Engineer: The target is a four helix bundle protein from Candidatus Magasanikbacteria, with this sequence: MGDKIYHSFTDLEVWQLAHELRLKVYLLSKYLPKFISNQITRSSASIGANIAEGYGRFHFQENIQYCRQARGSLEETKDHLLFIKDAQMINKISSIDHLIKICELLLPKLNGYISYLKHQKNN

The starting design is a 67-residue minibinder: DDDDDDDDEEDARLAIKYALQAIKRLKKAIKDGDEKKAKRAANLIIRIVREANSPRVLKRVVRALQQ

The two are predicted to dock like this:
Amino acid sequence: MGDKIYHSFTDLEVWQLAHELRLKVYLLSKYLPKFISNQITRSSASIGANIAEGYGRFHFQENIQYCRQARGSLEETKDHLLFIKDAQMINKISSIDHLIKICELLLPKLNGYISYLKHQKNN
Amino acid sequence: DDDDDDDDEEDARLAIKYALQAIKRLKKAIKDGDEKKAKRAANLIIRIVREANSPRVLKRVVRALQQ
């Protein structure tokens, strides 16, 4: 026991990736105009928040619905990143591409988590 | 004309900066006959104006498109 006692939703890979995305978006937001930085900061924060909220629910169906909301916020975040890239608001294109890659990695993992929850609900 | 506003003024300046860059790309794409690039640039201008939600940005963009 060299490490720590885990919080239960913080053990979820989907939450850990969402949290990583949230933090990196926050760092990027410092270089963006407020009309987009406010939107992407809010949408990226909502991903992990919805995963955590759903995890705290007793019923699998409630958890699934929160994870669907997290998936919606994830796609919104990717849309904002694509807009920021197309408008050339960030000179370091590798920074924006890295965040887009995190979105693309997180989506199938979130879909897998939702599928897992659906199987648990039916069992 | 100019106001002494704070963050709203800076947001409008940044939106105008990026919109004018997209207008330059639109005008070049039209000159080159590149329909795909022209459509992409036009959609980008529209989105910047909509997201900025500022009469100042819209007015400046319209002026630039007329030139």

How does it sit?

Analyst: All structures and outcomes here are predictions, with no experiment behind them. The binder lays two helices across a largely hydrophobic target patch formed by Pro33, Phe35, Phe83, Ala87 and Met89. Its first helix covers target Pro33, Phe35 and Met89 and meets Lys34 with acidic side chains. Its second covers target Phe83 and Ala87, with arginines reaching Asp79 and Asp86.

Engineer: The first round is p.Leu44Val. In the binder's second helix, Leu44 rests against target Phe83, Asp86 and Ala87. How would this change engagement with the target?

Analyst: Predicted engagement is about unchanged, so the starting design stays. The shorter valine keeps target Asp86 and Ala87 but loses Phe83. New contacts elsewhere, including binder Arg25 with target Gln88, may compensate.

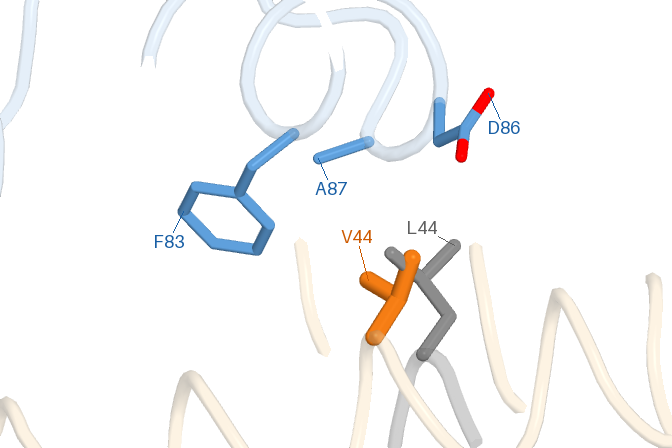
The p.Leu44Val substitution, with the old side chain gray, the new one orange, and target Phe83, Asp86 and Ala87 blue. In every panel, a dashed line is a polar contact in that particular model; the text follows the consensus of the predictions, so the two can differ.

Engineer: Next come p.Asp7Tyr and p.Arg40Asn together. Binder Asp7 forms a salt bridge with target Lys34, and binder Arg40 with target Asp86. Does the binder become less sticky?

Analyst: Yes, it is predicted to be less sticky, and the pair is dropped. The tyrosine still touches target Lys34, while the asparagine finds no lasting partner. Losing the charge pairs probably hurts, though their shares cannot be separated.

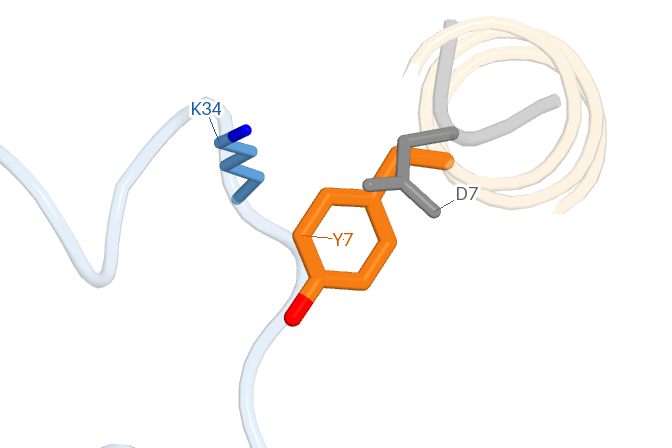
The p.Asp7Tyr substitution beside target Lys34.

Engineer: Binder Glu51, in the second helix, touches target Phe35 and hydrogen bonds to Gln39. What is the expected outcome of p.Glu51Leu relative to the best design so far?

Analyst: Binding is expected to improve, and the substitution is carried forward. Leucine gives up the hydrogen bond but contacts both target Phe35 and Phe83, and binder Ile48 now reaches Phe35 too. A nonpolar side chain likely suits these aromatic rings better than a charge does.

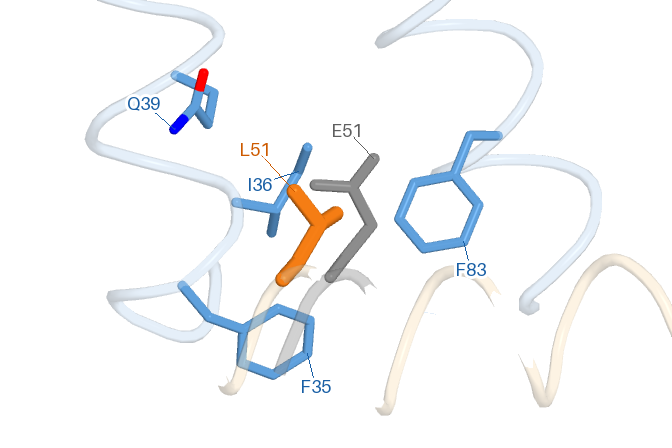
The p.Glu51Leu substitution among target Phe35, Ile36, Gln39 and Phe83.

Engineer: In this design, binder Asp8 pairs with target Lys34. Binder Arg47 forms a salt bridge with target Asp79, hydrogen bonds to His80 and leans on Phe83. Would you estimate that p.Asp8Asn with p.Arg47Ala strengthens, weakens or preserves binding?

Analyst: It weakens binding greatly, by the computed estimate, so neither is kept. The asparagine has no stable contact, and the alanine retains only target Phe83. The lost polar links may be responsible, but neither substitution is tested alone.

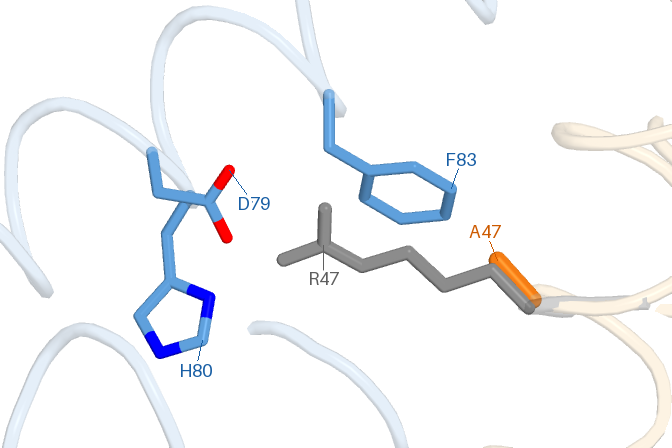
The p.Arg47Ala substitution with target Asp79, His80 and Phe83.

Engineer: Binder Leu51 lies against target Phe35 and Phe83. Could p.Leu51Asn weaken the interaction?

Analyst: Yes, the predicted interaction is far weaker, and leucine stays. Asparagine touches target Phe35 and restores the hydrogen bond to Gln39, but loses Phe83. This suggests that covering the rings is worth more than that bond.

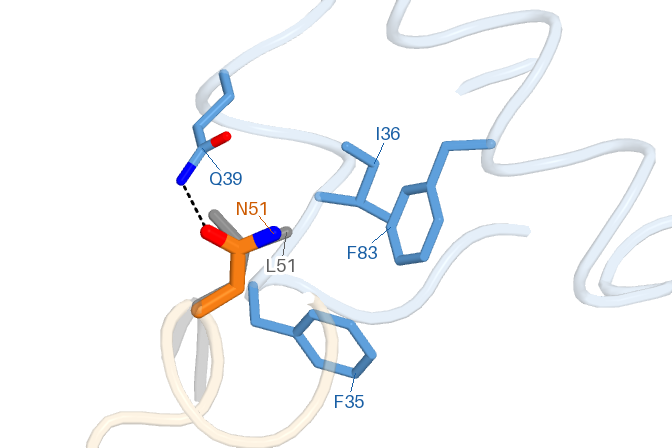
The p.Leu51Asn substitution among target Phe35, Ile36, Gln39 and Phe83.

Engineer: Ala15, in the binder's first helix, sits against target Phe35. How would p.Ala15Pro change engagement?

Analyst: It sharply weakens modelled engagement and is discarded. Proline still touches target Phe35, but binder Asp11 loses its hydrogen bonds to the target backbone at Lys34 and Phe35. Proline lacks the amide hydrogen a helix relies on, so it may distort the turn that positions Asp11.

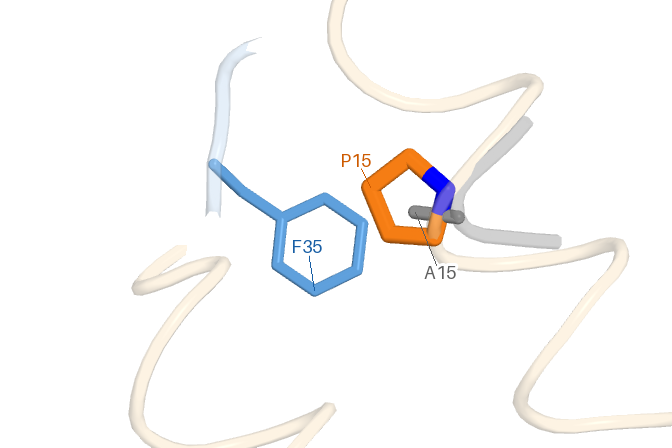
The p.Ala15Pro substitution beside target Phe35.

Engineer: Binder Asp11 both nestles against target Lys34 and Phe35 and bonds to their backbone. With p.Asp11Leu, does the binder become less sticky?

Analyst: Yes, much less sticky in the prediction, so aspartate stays. Leucine touches only target Phe35, and binder Ala15 and Ile48 lose contact with that ring. A leucine side chain cannot make the hydrogen bonds, which probably hold the binder in register.

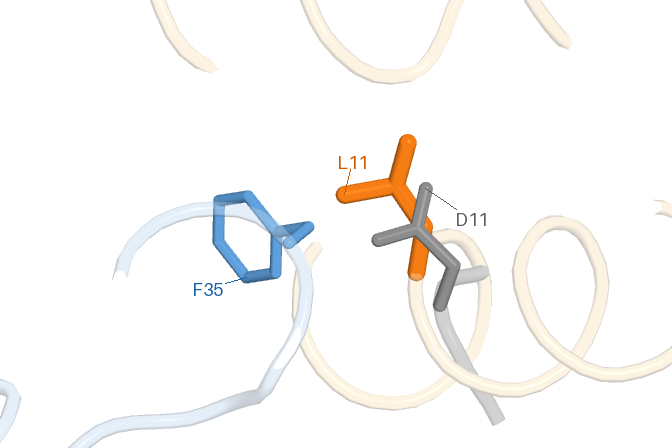
The p.Asp11Leu substitution near target Phe35, with the old binder laid onto the new pose.

Engineer: This round combines p.Tyr18Met and p.Leu51Ile. Binder Tyr18 covers target Pro33 and Met89, while binder Leu51 meets target Phe35 and Phe83. What outcome is expected against the best design so far?

Analyst: Binding is expected to be severely impaired, and both are dropped. No reliable bound arrangement emerges, so there are no new contacts to interpret or to single out either substitution.

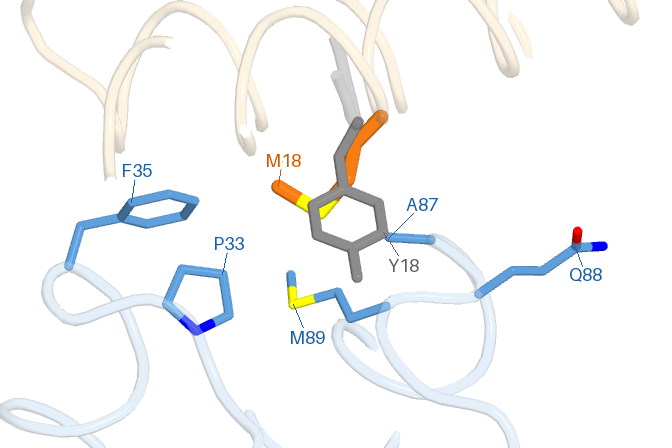
The p.Tyr18Met substitution with target Pro33, Phe35, Ala87, Gln88 and Met89.

Engineer: Now p.Leu44Val returns, in the binder carrying Leu51. Leu44 still touches target Phe83, Asp86 and Ala87. What is your best estimate of its effect on binding?

Analyst: It strengthens predicted binding and is kept. Valine again holds target Asp86 and Ala87, and binder Arg25 gains target Gln88. Binder Arg40 trades its salt bridge with target Asp86 for simple packing. These contacts resemble the first round's and do not explain the difference; perhaps Leu51 covering target Phe83 makes a shorter residue affordable.

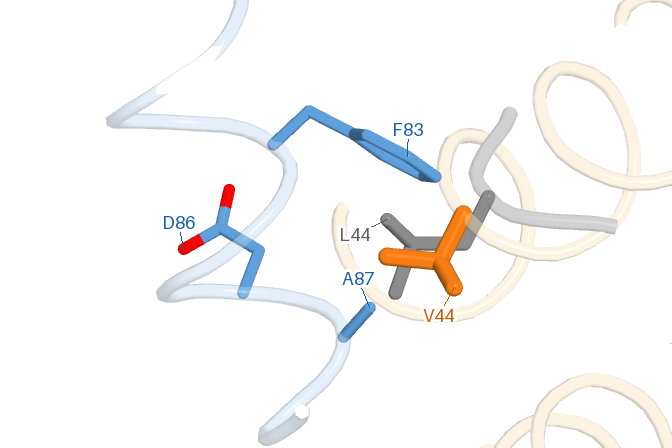
The p.Leu44Val substitution with target Phe83, Asp86 and Ala87.

Engineer: Could p.Leu51Tyr, replacing the binder leucine that meets target Phe35 and Phe83, weaken the interaction?

Analyst: Yes, it is predicted to, and leucine remains. Tyrosine keeps both rings and adds target Ile36, but binder Arg47 loses its hydrogen bond to target His80. The extra bulk or polar hydroxyl may fit poorly despite the wider reach.

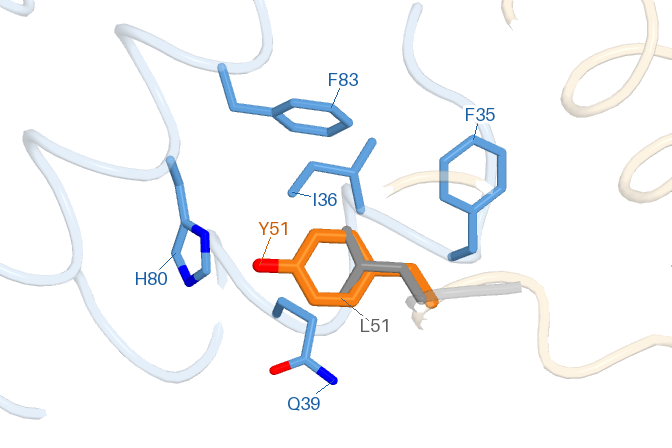
The p.Leu51Tyr substitution among target Phe35, Ile36, Gln39, His80 and Phe83.

Engineer: Gln66, in the binder's third helix, has no consistent target contact. How would p.Gln66Ala change engagement?

Analyst: Computed engagement stays about the same, and it is not adopted. Alanine makes no lasting contact either, which probably explains the indifference.

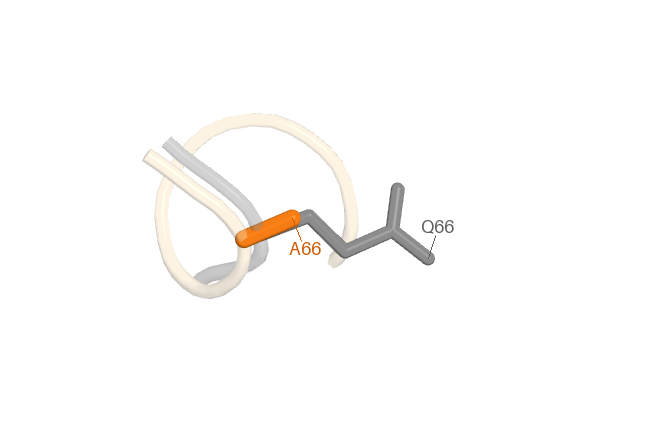
The p.Gln66Ala substitution, with no target residue close enough to draw.

Engineer: Next are p.Asp11Tyr and p.Arg47Val. Binder Asp11 bonds to the target backbone at Lys34 and Phe35, and binder Arg47 meets target Asp79, His80 and Phe83. Is this variant less sticky?

Analyst: Yes, far less sticky by prediction, and it is set aside. The binder cannot be placed on the target with confidence. Losing Asp11 is a plausible cause, given the leucine result there, but the valine may contribute.

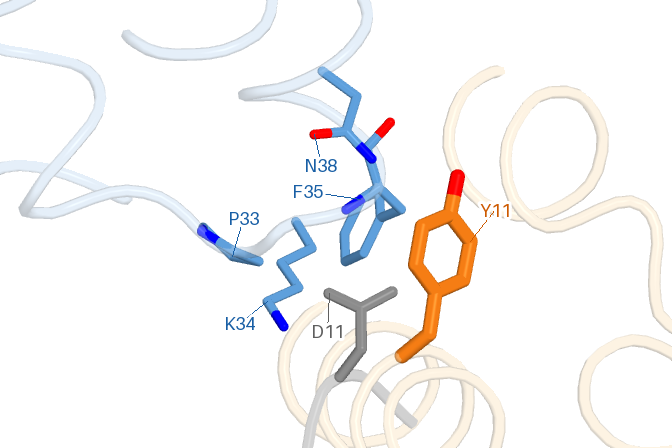
The p.Asp11Tyr substitution with target Pro33, Lys34, Phe35 and Asn38.

Engineer: Then p.Asp11Val replaces the same backbone-binding aspartate, while p.Ile48Leu changes a binder residue touching target Phe35 and Phe83. What is the expected outcome?

Analyst: Predicted binding is heavily impaired relative to the best design so far, so neither stays. The valine only grazes target Phe35, and the new leucine keeps only Phe83. Binder Ala15 also loses target Phe35. This fits an anchoring role for Asp11 without isolating it.

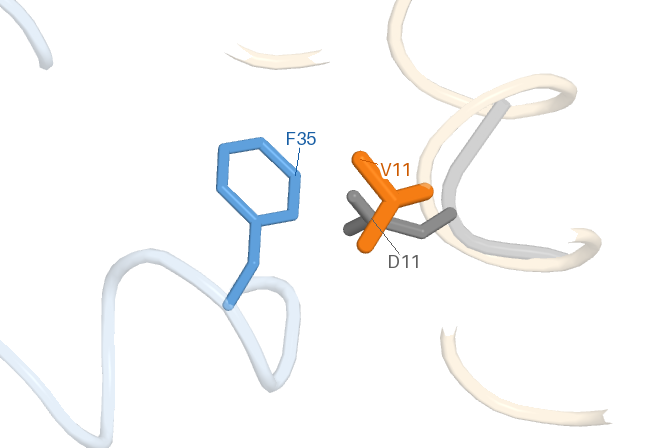
The p.Asp11Val substitution near target Phe35, with the old binder laid onto the new pose.

Engineer: Binder Asp8 has no steady partner in the best design so far. Would p.Asp8Glu strengthen, weaken or preserve binding?

Analyst: It roughly preserves modelled binding, and aspartate is retained. Glutamate has the same charge and also finds no regular partner, so presumably little changes.

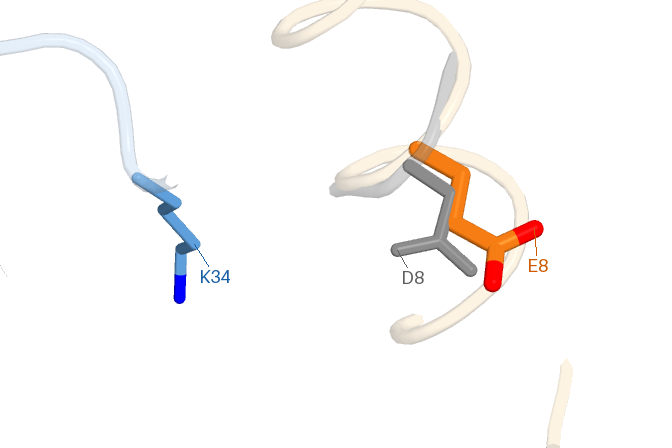
The p.Asp8Glu substitution near target Lys34.

Engineer: Consider p.Arg47Thr with p.Ala52Thr, both in the binder's second helix. Arg47 engages target Asp79, His80 and Phe83, while Ala52 just brushes target Phe35. Could they weaken the interaction?

Analyst: Unlikely; they are predicted to strengthen it, and both are carried forward. Binder Thr47 keeps only target Phe83, while binder Thr52 settles against target Phe35. Target Phe83 gains binder Val44 and loses Leu51, and the salt bridge to target Lys34 passes from binder Asp7 to Asp8. Closer packing may outweigh the arginine's lost polar bonds, but neither threonine can take the credit alone.

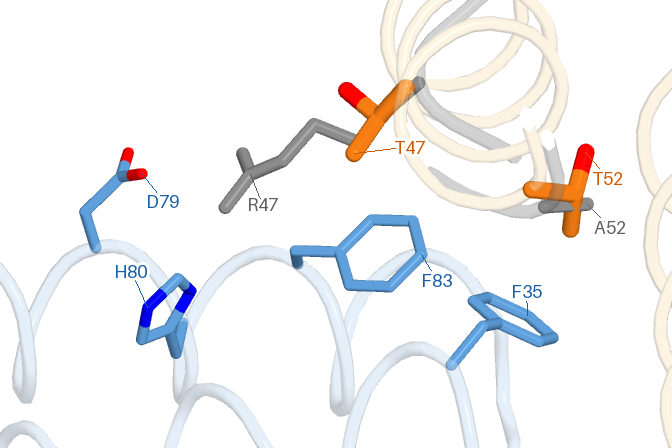
The p.Arg47Thr and p.Ala52Thr substitutions with target Phe35, Asp79, His80 and Phe83.

Engineer: Val62, in the binder's third helix, makes no sustained target contact. How would p.Val62Ile change engagement?

Analyst: Predicted engagement is essentially unchanged, so valine stays. Isoleucine also remains off the interface, where an added carbon probably matters little.

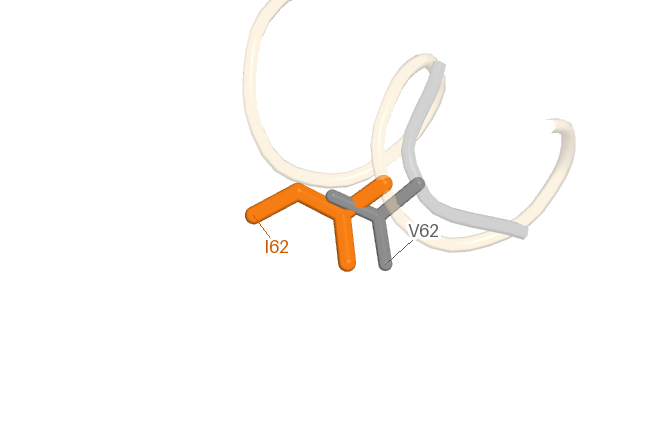
The p.Val62Ile substitution, with no target residue close enough to draw.

Engineer: Binder Glu10 and Ile46 belong to the first and second helices, and neither holds on to the target. With p.Glu10Arg and p.Ile46Ala, does the binder become less sticky?

Analyst: No, it is modelled as about equally sticky, and the pair is not adopted. Neither new residue engages the target, which may be why a charge reversal and a truncation are tolerated together.

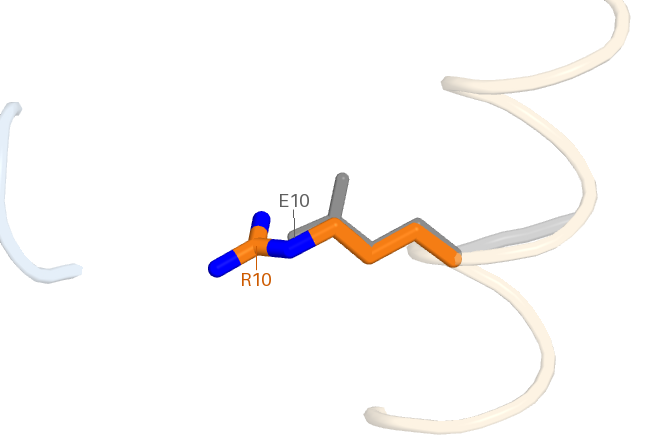
The p.Glu10Arg substitution, with no target residue close enough to draw.

Engineer: Binder Ala15 touches target Phe35, and binder Tyr18 touches target Pro33 and Met89. What is expected of p.Ala15Ile with p.Tyr18Phe?

Analyst: Binding is expected to fall far below the best design so far, and both are rejected. Each keeps its partners, but binder Asp11 and Ile48 no longer pack against target Phe35. The bulkier isoleucine may crowd that ring, though the missing tyrosine hydroxyl could also matter.

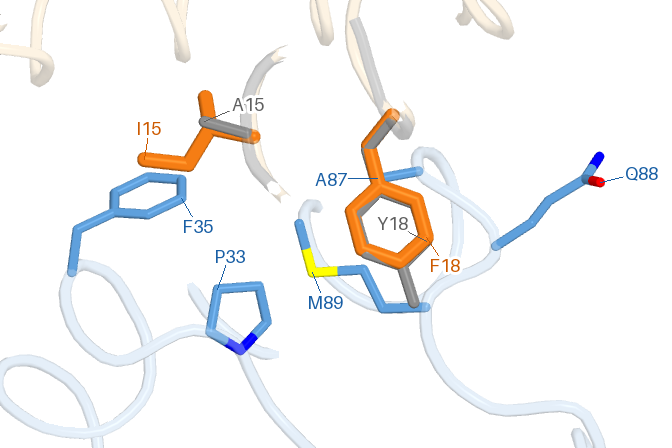
The p.Tyr18Phe and p.Ala15Ile substitutions with target Pro33, Phe35, Ala87, Gln88 and Met89.

Engineer: And p.Ala15Phe alone, at that same contact with target Phe35: does it strengthen, weaken or preserve binding?

Analyst: It weakens binding greatly, by the computed estimate, so alanine stays. Phenylalanine meets target Pro33 and Ile36 instead of Phe35, and binder Asp11 loses its packing against Phe35. There is probably too little room for a large side chain.

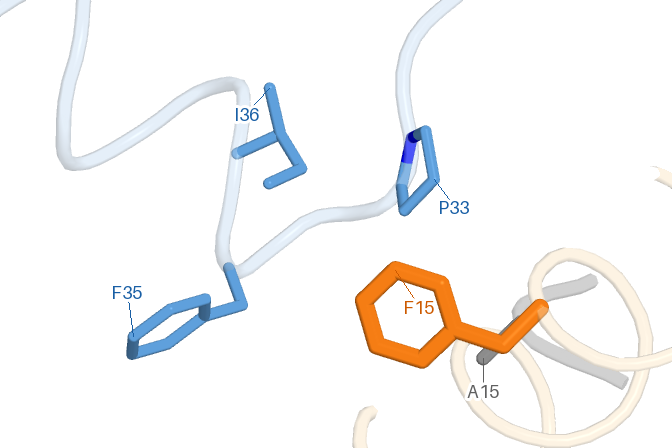
The p.Ala15Phe substitution with target Pro33, Phe35 and Ile36.

Engineer: Which design is best overall?

Analyst: The one carrying p.Leu44Val, p.Arg47Thr, p.Glu51Leu and p.Ala52Thr. Its predicted binding is far better than the starting design's, and its interface is modelled with confidence. Its sequence is: DDDDDDDDEEDARLAIKYALQAIKRLKKAIKDGDEKKAKRAANVIITIVRLTNSPRVLKRVVRALQQ

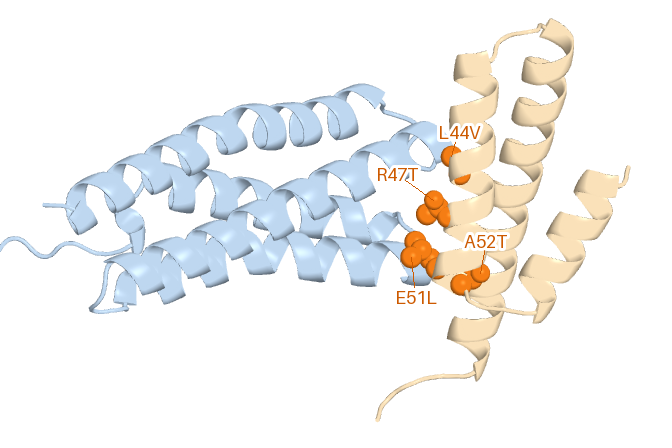
The whole final complex, with the target pale blue, the binder pale orange, and side chains that differ from the start as orange spheres.

Engineer: So what does this target want from a binder?

Analyst: The predictions favor compact packing around target Phe35 and Phe83, supplied by binder Val44, Thr47, Ile48, Leu51 and Thr52. At binder position 51, leucine does better than glutamate, asparagine or tyrosine. Valine at 44 helps only once Leu51 is present, and the threonines are supported only as a pair.

On the binder's first helix, they favor Asp11 for bonding to the target backbone at Lys34 and Phe35, and a small, helix-friendly alanine at 15. Binder Leu14 and Tyr18 cover target Pro33, with Tyr18 also reaching Met89. Around the edge, binder Asp8 pairs with target Lys34, and binder Arg25 and Arg40 meet target Asp86, though the individual value of these contacts is uncertain.

The predictions argue against hydrophobic replacements for binder Asp11, proline or bulk at 15, and polar or oversized side chains at 51. The substitutions tried away from the interface offer no clear predicted gain.